Researcher: The target is a DUF4258 domain-containing protein: MELTIENLRTLASSGQIFLTAHSQARLYERGILLADIRQAIQSGKIIEYRPEDYRCPSCLVLGVNLAGRWLHVVCGIHEDALWIITAYWPDLDHWNATYTERKKKGE

The starting binder is a nanobody, numbered sequentially along its chain: QVQLVESGGGLVQPGGSLRLSCAASGRGIDKYPLNWVRQPPGKGLEWVSGISGDINLTTYADSVEGRFTIIRDNDKKMVYLQMTSLKTEDTAVYYCARTNPRTSEIDYEGQGTQVTVSS

Modelled complex:
């Protein structure tokens, strides 16, 4: 299944969202619920592709939760299943103020 | 610092339409996500709609989706909320608010504009 926002929305709506133990721990630390991730994927857009990931390509989705809070979701499709690599509330140390462009290393 | 001033509220009958305006002053208004939030009588604040600054991503609460449209005009430094098919439960003070870029949460500020939907 190709890594597109349409396919991500389809997989997220089916309730078939998978996380590693590492991903689950990071979401817990950040106060990010699975419902936040599902809504962010359904409302959001892919803003970056990460083809370098060792087992499958991944992407960065920018979206909002049901309270209107913006978040980033790093995810991929593996064996026709949605995998959440990580998610976070974006900050200005690494991102512009709309969270759409990464600040360059070396400033 | 940014100031946001809401206007365009009023009394309207159920099924009617109304367009709220949010005038922004200060630097960087076009660089932040902007939101509409509302406070119904005797209730807490409720997020209504949001729009990104640069990728034309619009989002809506379930209760208003299909009826309300958020519009951003960066040249005029304006954000609008076009409301149609208004219901009595849409009665509230409406606020324009930006997303706090440090926390990604909404900063609630301003005096708001009253929308009353009543026959």
């Amino acid at each position: 299944m190709e890594l597109t926002i349409e396919n991500l929305r389809t997989l997220a709506s089916s309730g078939q969202i998978f996380l590693t133990a590492h991903s689950q721990a990071r979401l817990y630390e950040r106060g990010i619920l699975l419902a936040d991730i599902r809504q962010a994927i359904q409302s959001g857009k892919i803003i970056e592709y990460r083809p370098e990931d060792y087992r499958c390509p991944s992407c960065l989705v920018l979206g909002v939760n049901l309270a209107g809070r913006w978040l980033h979701v790093v995810c991929g499709i593996h064996e026709d299943a949605l995998w959440i690599i990580t998610a976070y509330w974006p900050d200005l140390d690494h991102w512009n103020a709309t969270y759409t462009e990464r600040k360059k290393k070396g400033e | 610092q940014v100031q946001l001033v809401e206007s365009g509220g009023g009394l309207v009958q159920p099924g009617g339409s109304l367009r709220l305006s949010c005038a922004a002053s200060g630097r960087g208004i076009d660089k932040y996500p902007l939101n509409w939030v509302r406070q119904p009588p005797g209730k807490g604040l409720e997020w209504v709609s949001g729009i990104s600054g640069d990728i034309n991503l619009t989002t809506y609460a379930d209760s208003v989706e299909g009826r309300f449209t958020i519009i951003r005009d960066n040249d005029k430094k304006m954000v609008y909320l076009q409301m149609t098919s208004l219901k009595t439960e849409d009665t509230a003070v409406y606020y324009c608010a930006r997303t706090n870029p440090r926390t990604s949460e909404i900063d609630y500020e301003g005096q708001g504009t009253q929308v009353t939907v009543s026959s």

Modeller: Every structure and effect on binding here is a computed prediction, not a measurement.

Researcher: What does the first trial, Ser104Asn in the binder's CDR3 loop, do?

Modeller: It ranks higher than the start and becomes the template. The starting binder cannot be placed reliably on the target, whereas Asn104 rests against target Arg69 and Tyr99 and hydrogen-bonds to the backbone of Trp70. The amide probably reaches a backbone group that serine is too short to engage.

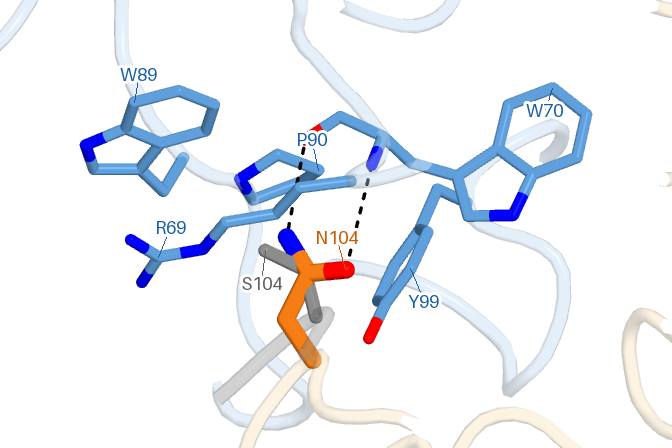
Ser104Asn is shown with the old side chain gray, the new one orange, and target Arg69, Trp70, Trp89, Pro90 and Tyr99 blue. These views use one predicted model apiece and draw its polar contacts as dashes; the discussion ignores those that don't recur across predictions.

Researcher: And Thr99Gln, near the beginning of CDR3?

Modeller: Predicted binding is far weaker. Thr99 only grazes target Trp70 and Tyr99, yet with glutamine there is no dependable pose. The longer side chain may not fit beside those rings.

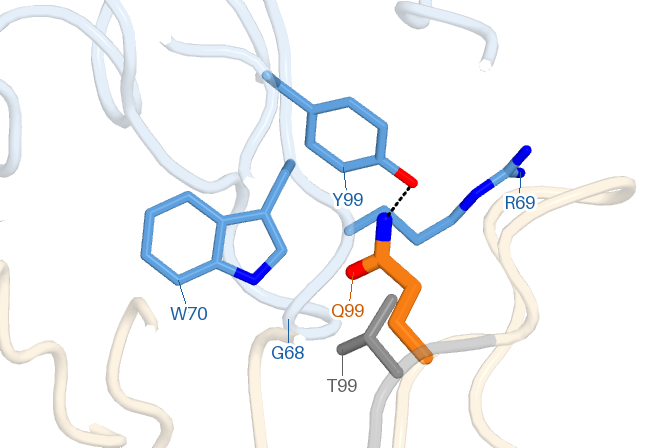
Thr99Gln is shown with target Gly68, Arg69, Trp70 and Tyr99.

Researcher: What about Leu57Trp in CDR2 together with Arg102Ile in CDR3?

Modeller: The pair ranks far lower. In the template, Leu57 nestles against target Gly44, Lys45, Leu62 and Trp70, and Arg102 lies against target Leu92. The variant's placement is uncertain. Tryptophan could overfill the leucine's site, but either substitution might be responsible.

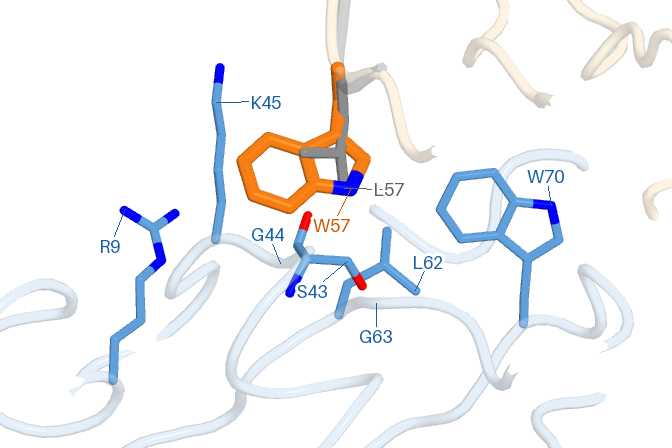
Leu57Trp is laid onto the template's pose near target Gly44, Lys45, Leu62 and Trp70.

Researcher: Suppose Arg102Ile comes with Ile55Leu in CDR2 instead?

Modeller: That also ranks far worse. The template's Ile55 touches target Thr100 and makes a backbone hydrogen bond to target Lys45, but the variant has no reliable pose to compare. Arg102Ile is a suspect because both pairs share it, though neither isolates it.

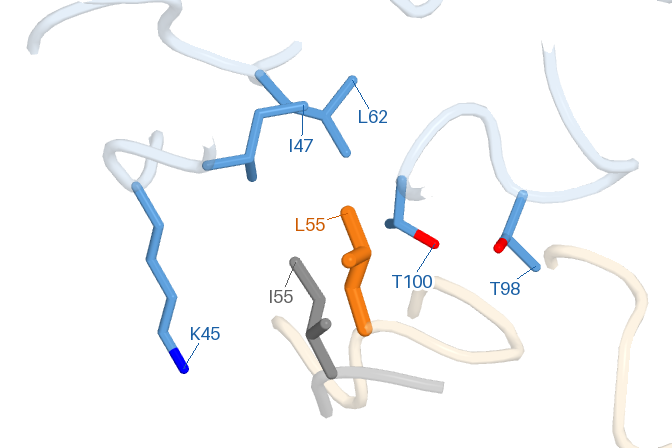
Ile55Leu is laid onto the template's pose near target Lys45, Ile47, Leu62, Thr98 and Thr100.

Researcher: How does Ser52Met in CDR2 fare?

Modeller: The modelled interface deteriorates. Ser52 sits against target Trp70. Methionine keeps that contact and reaches target Leu62 and Thr98, while binder Asn104 also settles against Trp70. The added contacts do not explain the decline, though they show that more packing need not mean a better rank.

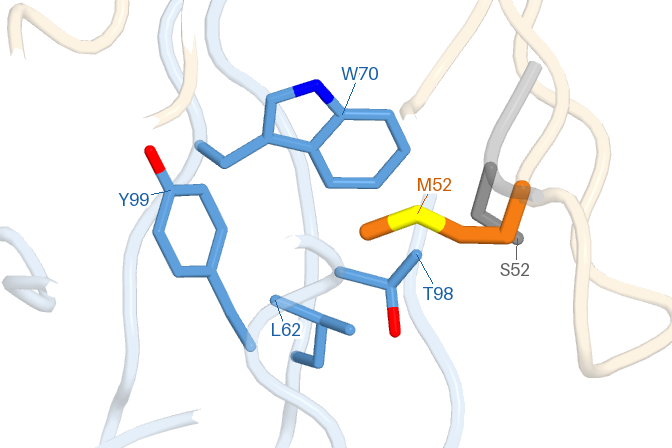
Ser52Met is shown with target Leu62, Trp70, Thr98 and Tyr99.

Researcher: What happens with Asn104Tyr?

Modeller: It is predicted to bind far more weakly. Asparagine's contacts with target Arg69, Tyr99 and the Trp70 backbone give way to an uncertain pose. Tyrosine can form hydrogen bonds too, but its hydroxyl sits beyond a bulky ring, so reach and shape probably matter here.

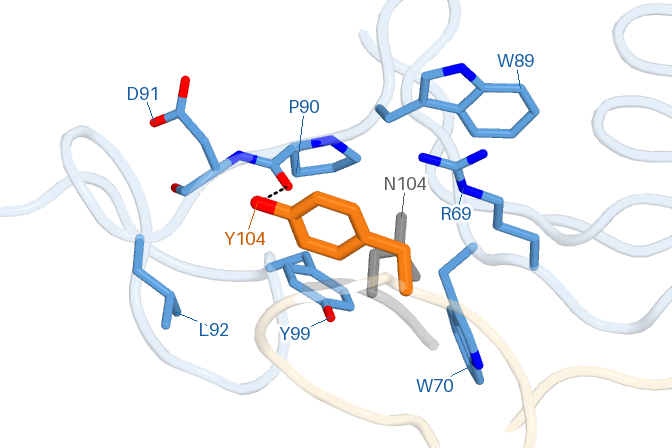
Asn104Tyr is shown with target residues including Arg69, Trp70 and Tyr99.

Researcher: And Leu57Thr?

Modeller: It ranks far lower, and the binder has no convincing placement. Threonine is shorter and more polar than leucine, so it plausibly cannot cover the largely nonpolar patch around target Leu62 and Trp70.

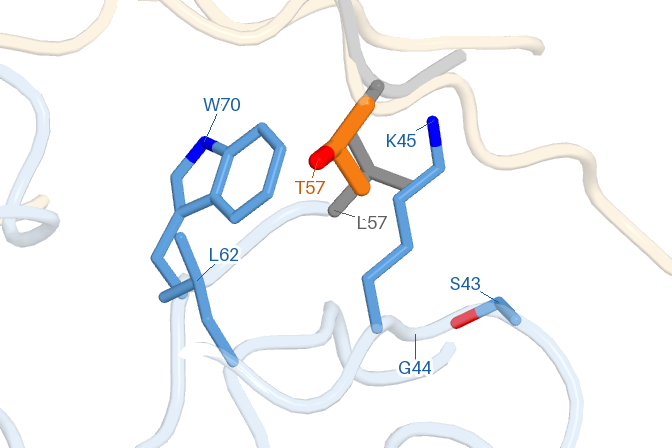
Leu57Thr is shown with target Ser43, Gly44, Lys45, Leu62 and Trp70.

Researcher: What comes of combining Ser52Phe and Asn104Met?

Modeller: Predicted binding is much weaker, with no trustworthy pose. Phenylalanine adds bulk where Ser52 meets target Trp70, and methionine lacks the amide with which Asn104 bonds to that residue's backbone. Either change could account for the loss.

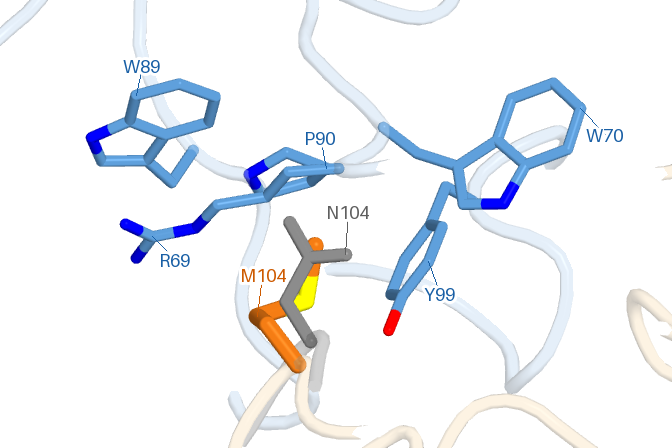
Asn104Met is shown with target Arg69, Trp70, Trp89, Pro90 and Tyr99.

Researcher: How about Leu57Met?

Modeller: The rank is essentially unchanged, and the template keeps leucine. Methionine meets the same target residues: Gly44, Lys45, Leu62 and Trp70. Taken with the threonine result, this suggests the site suits a medium-sized hydrophobic side chain, with some freedom of shape.

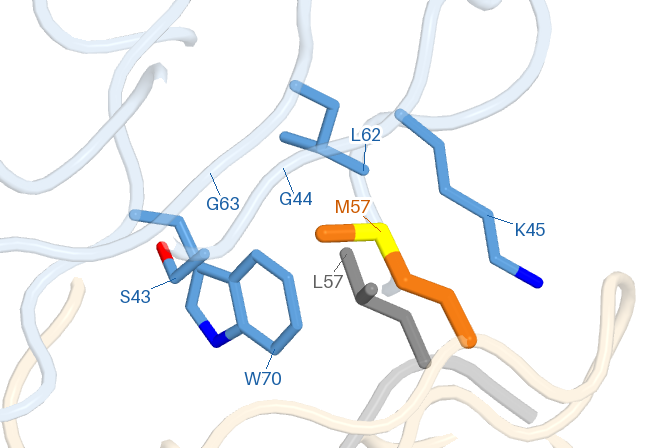
Leu57Met is shown with target residues including Gly44, Lys45, Leu62 and Trp70.

Researcher: What does Ser52Asn do?

Modeller: The modelled interface improves, and this becomes the template. Asn52 keeps serine's contact with target Trp70 and adds a hydrogen bond to the backbone of target Thr98. Nearby, binder Asn56 gains a backbone hydrogen bond to target Lys45. The compact amide seems to supply a polar link that neither serine nor methionine makes.

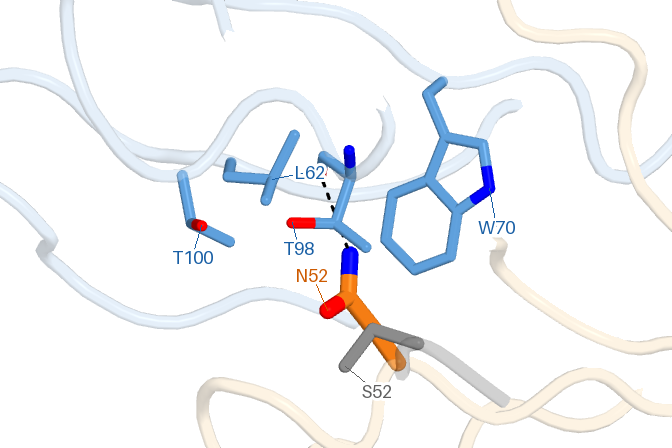
Ser52Asn is shown with target Leu62, Trp70, Thr98 and Thr100.

Researcher: And Asn100Val, in CDR3?

Modeller: It ranks lower. Asn100 only brushes target Tyr99, and valine makes no consistent contact, but the surroundings shift. Binder Pro101 leaves target Leu92 and Ala97 for Trp70 and a backbone hydrogen bond to Arg69. Binder Pro33 gains contact with target Tyr99, while binder Trp47 loses target Val64. Asn100 may therefore help shape the loop.

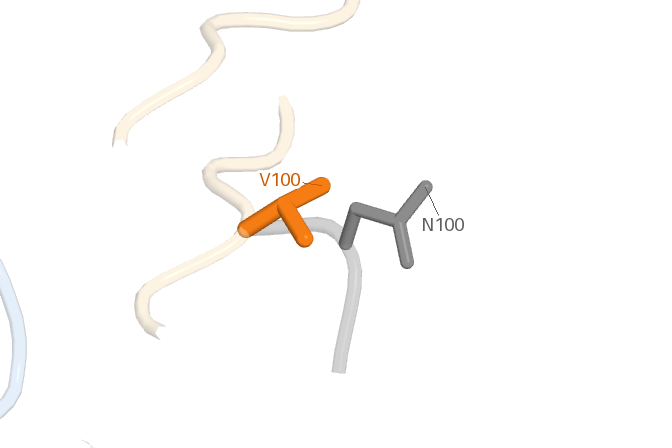
Asn100Val is shown with the old binder laid onto the new pose and no target residue close enough to draw.

Researcher: What is the effect of Asn52Asp?

Modeller: The variant is predicted to bind far more weakly and cannot be placed with confidence. Aspartate is about the size of asparagine, but its side chain is negatively charged and cannot donate a hydrogen bond. It probably forfeits the link to the target's Thr98 backbone while putting a charge against Trp70.

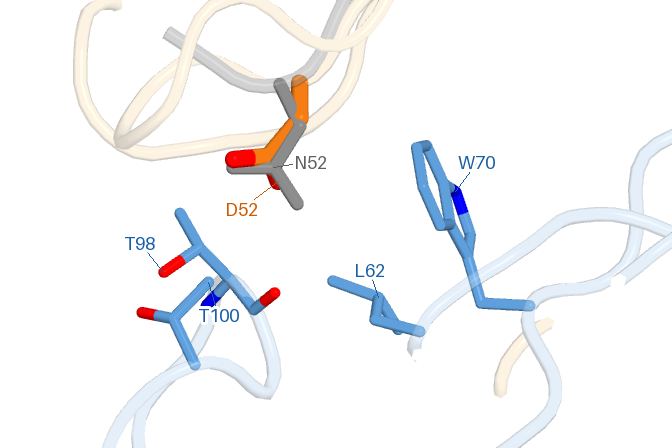
Asn52Asp is shown with target Leu62, Trp70, Thr98 and Thr100.

Researcher: How do Asn100Thr and Arg102Phe do together?

Modeller: They rank far worse. Before and after, position 100 only skims target Tyr99, and position 102 target Leu92. Elsewhere, binder Asn52 and Thr59 gain packing against target Thr98 and Ser43 respectively, and binder Asp54 gains a hydrogen bond to target Asn96. These contacts neither explain the drop nor single out a substitution.

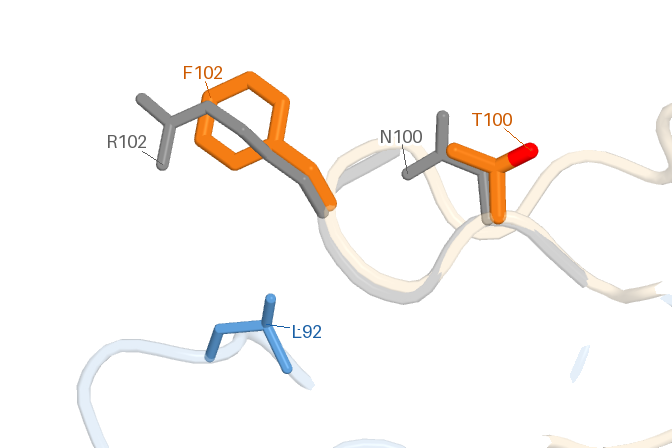
Arg102Phe and Asn100Thr are shown with target Leu92.

Researcher: What about Asp54Gly in CDR2 with Ile106Phe in CDR3?

Modeller: Predicted binding is stronger, and both enter the template. Asp54 lies against target Thr98 and Thr100 and hydrogen-bonds to them, whereas glycine hardly reaches either. Binder Ile55 also loses its backbone bond to target Lys45. Meanwhile, Ile106's faint contact with target Ala67 gives way to Phe106 resting on target Gly68. A flat ring suits the exposed backbone of a glycine, and Gly54 might ease the CDR2 turn, but their contributions cannot be separated.

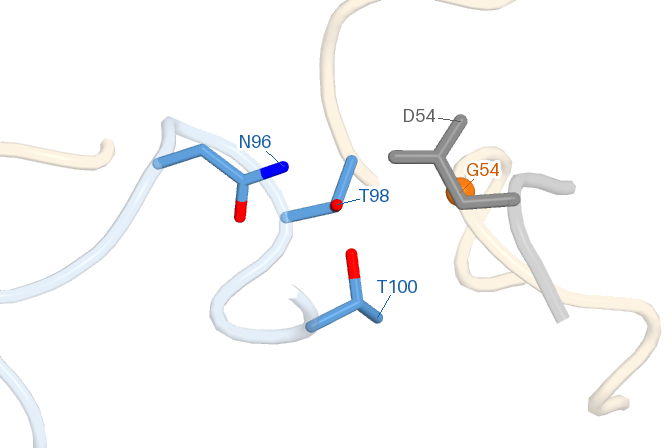
Asp54Gly is shown with target Asn96, Thr98 and Thr100.

Researcher: And Phe106Tyr?

Modeller: That ranks lower. Tyrosine trades packing against target Gly68 for hydrogen bonds to the backbone of Ala67 and Gly68. Binder Ile55 regains its bond to target Lys45 and meets target Ile47 and Leu62, but binder Asn104 loses its packing against target Trp70. The new bonds may not repay the lost packing and the cost of stripping water from the hydroxyl.

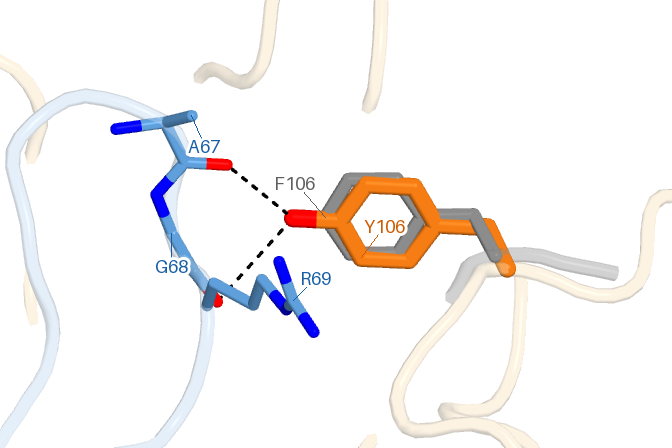
Phe106Tyr is shown with target Ala67, Gly68 and Arg69.

Researcher: How does Asn56Tyr in CDR2 fare?

Modeller: The modelled interface deteriorates sharply. Both residues make the same backbone hydrogen bond to target Lys45, so the contacts offer no explanation. Asparagine might support a turn conformation that tyrosine adopts less readily.

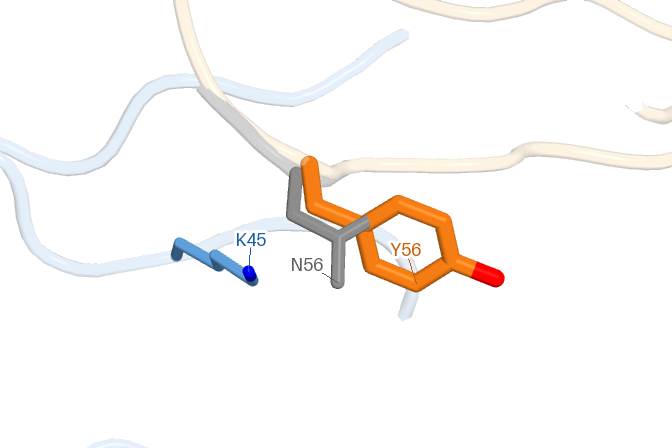
Asn56Tyr is shown with target Lys45.

Researcher: Which design ranks highest overall?

Modeller: The one carrying Ser52Asn, Asp54Gly, Ser104Asn and Ile106Phe. It ranks far better than the start, and its interface is predicted with confidence.

Its sequence is: QVQLVESGGGLVQPGGSLRLSCAASGRGIDKYPLNWVRQPPGKGLEWVSGINGGINLTTYADSVEGRFTIIRDNDKKMVYLQMTSLKTEDTAVYYCARTNPRTNEFDYEGQGTQVTVSS

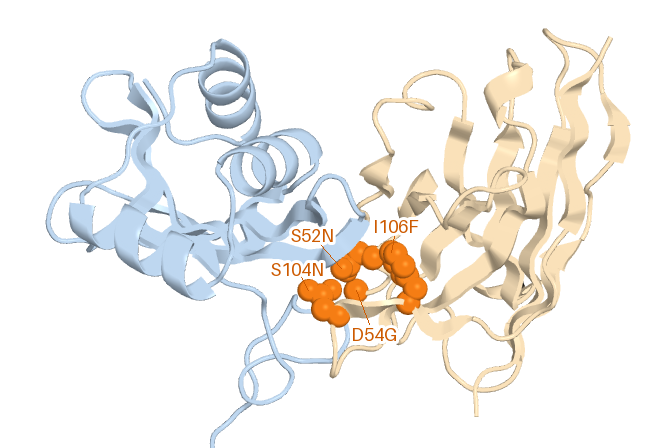
The final complex is shown with the target pale blue, the binder pale orange, and side chains that differ from the start as orange spheres.

Researcher: What does this target want from a binder?

Modeller: The predictions favor a binder that surrounds target Trp70, here with Pro33, Asn52, Leu57, Thr99 and Asn104. Binder positions 52 and 104 do best with compact, neutral amides that bond to the target backbone at Thr98 and Trp70 respectively. Position 57 suits leucine or methionine against the patch around target Leu62, and position 99 prefers threonine to the longer glutamine.

Around that center, binder Trp47 and Thr59 cover target Val64, while binder Pro101 and Arg102 meet target Leu92. Phe106 against target Gly68 is favored in combination with binder Gly54. The predictions also favor keeping Asn56 and Asn100 despite their sparse contacts, and more tentatively Arg102, which is only ever replaced alongside another residue.

They argue against methionine or a negative charge at 52, a short polar side chain at 57, a bulky ring at 56 or 104, and an added hydroxyl at 106. Side chains matched in size and polarity to their site appear to matter more than extra contacts.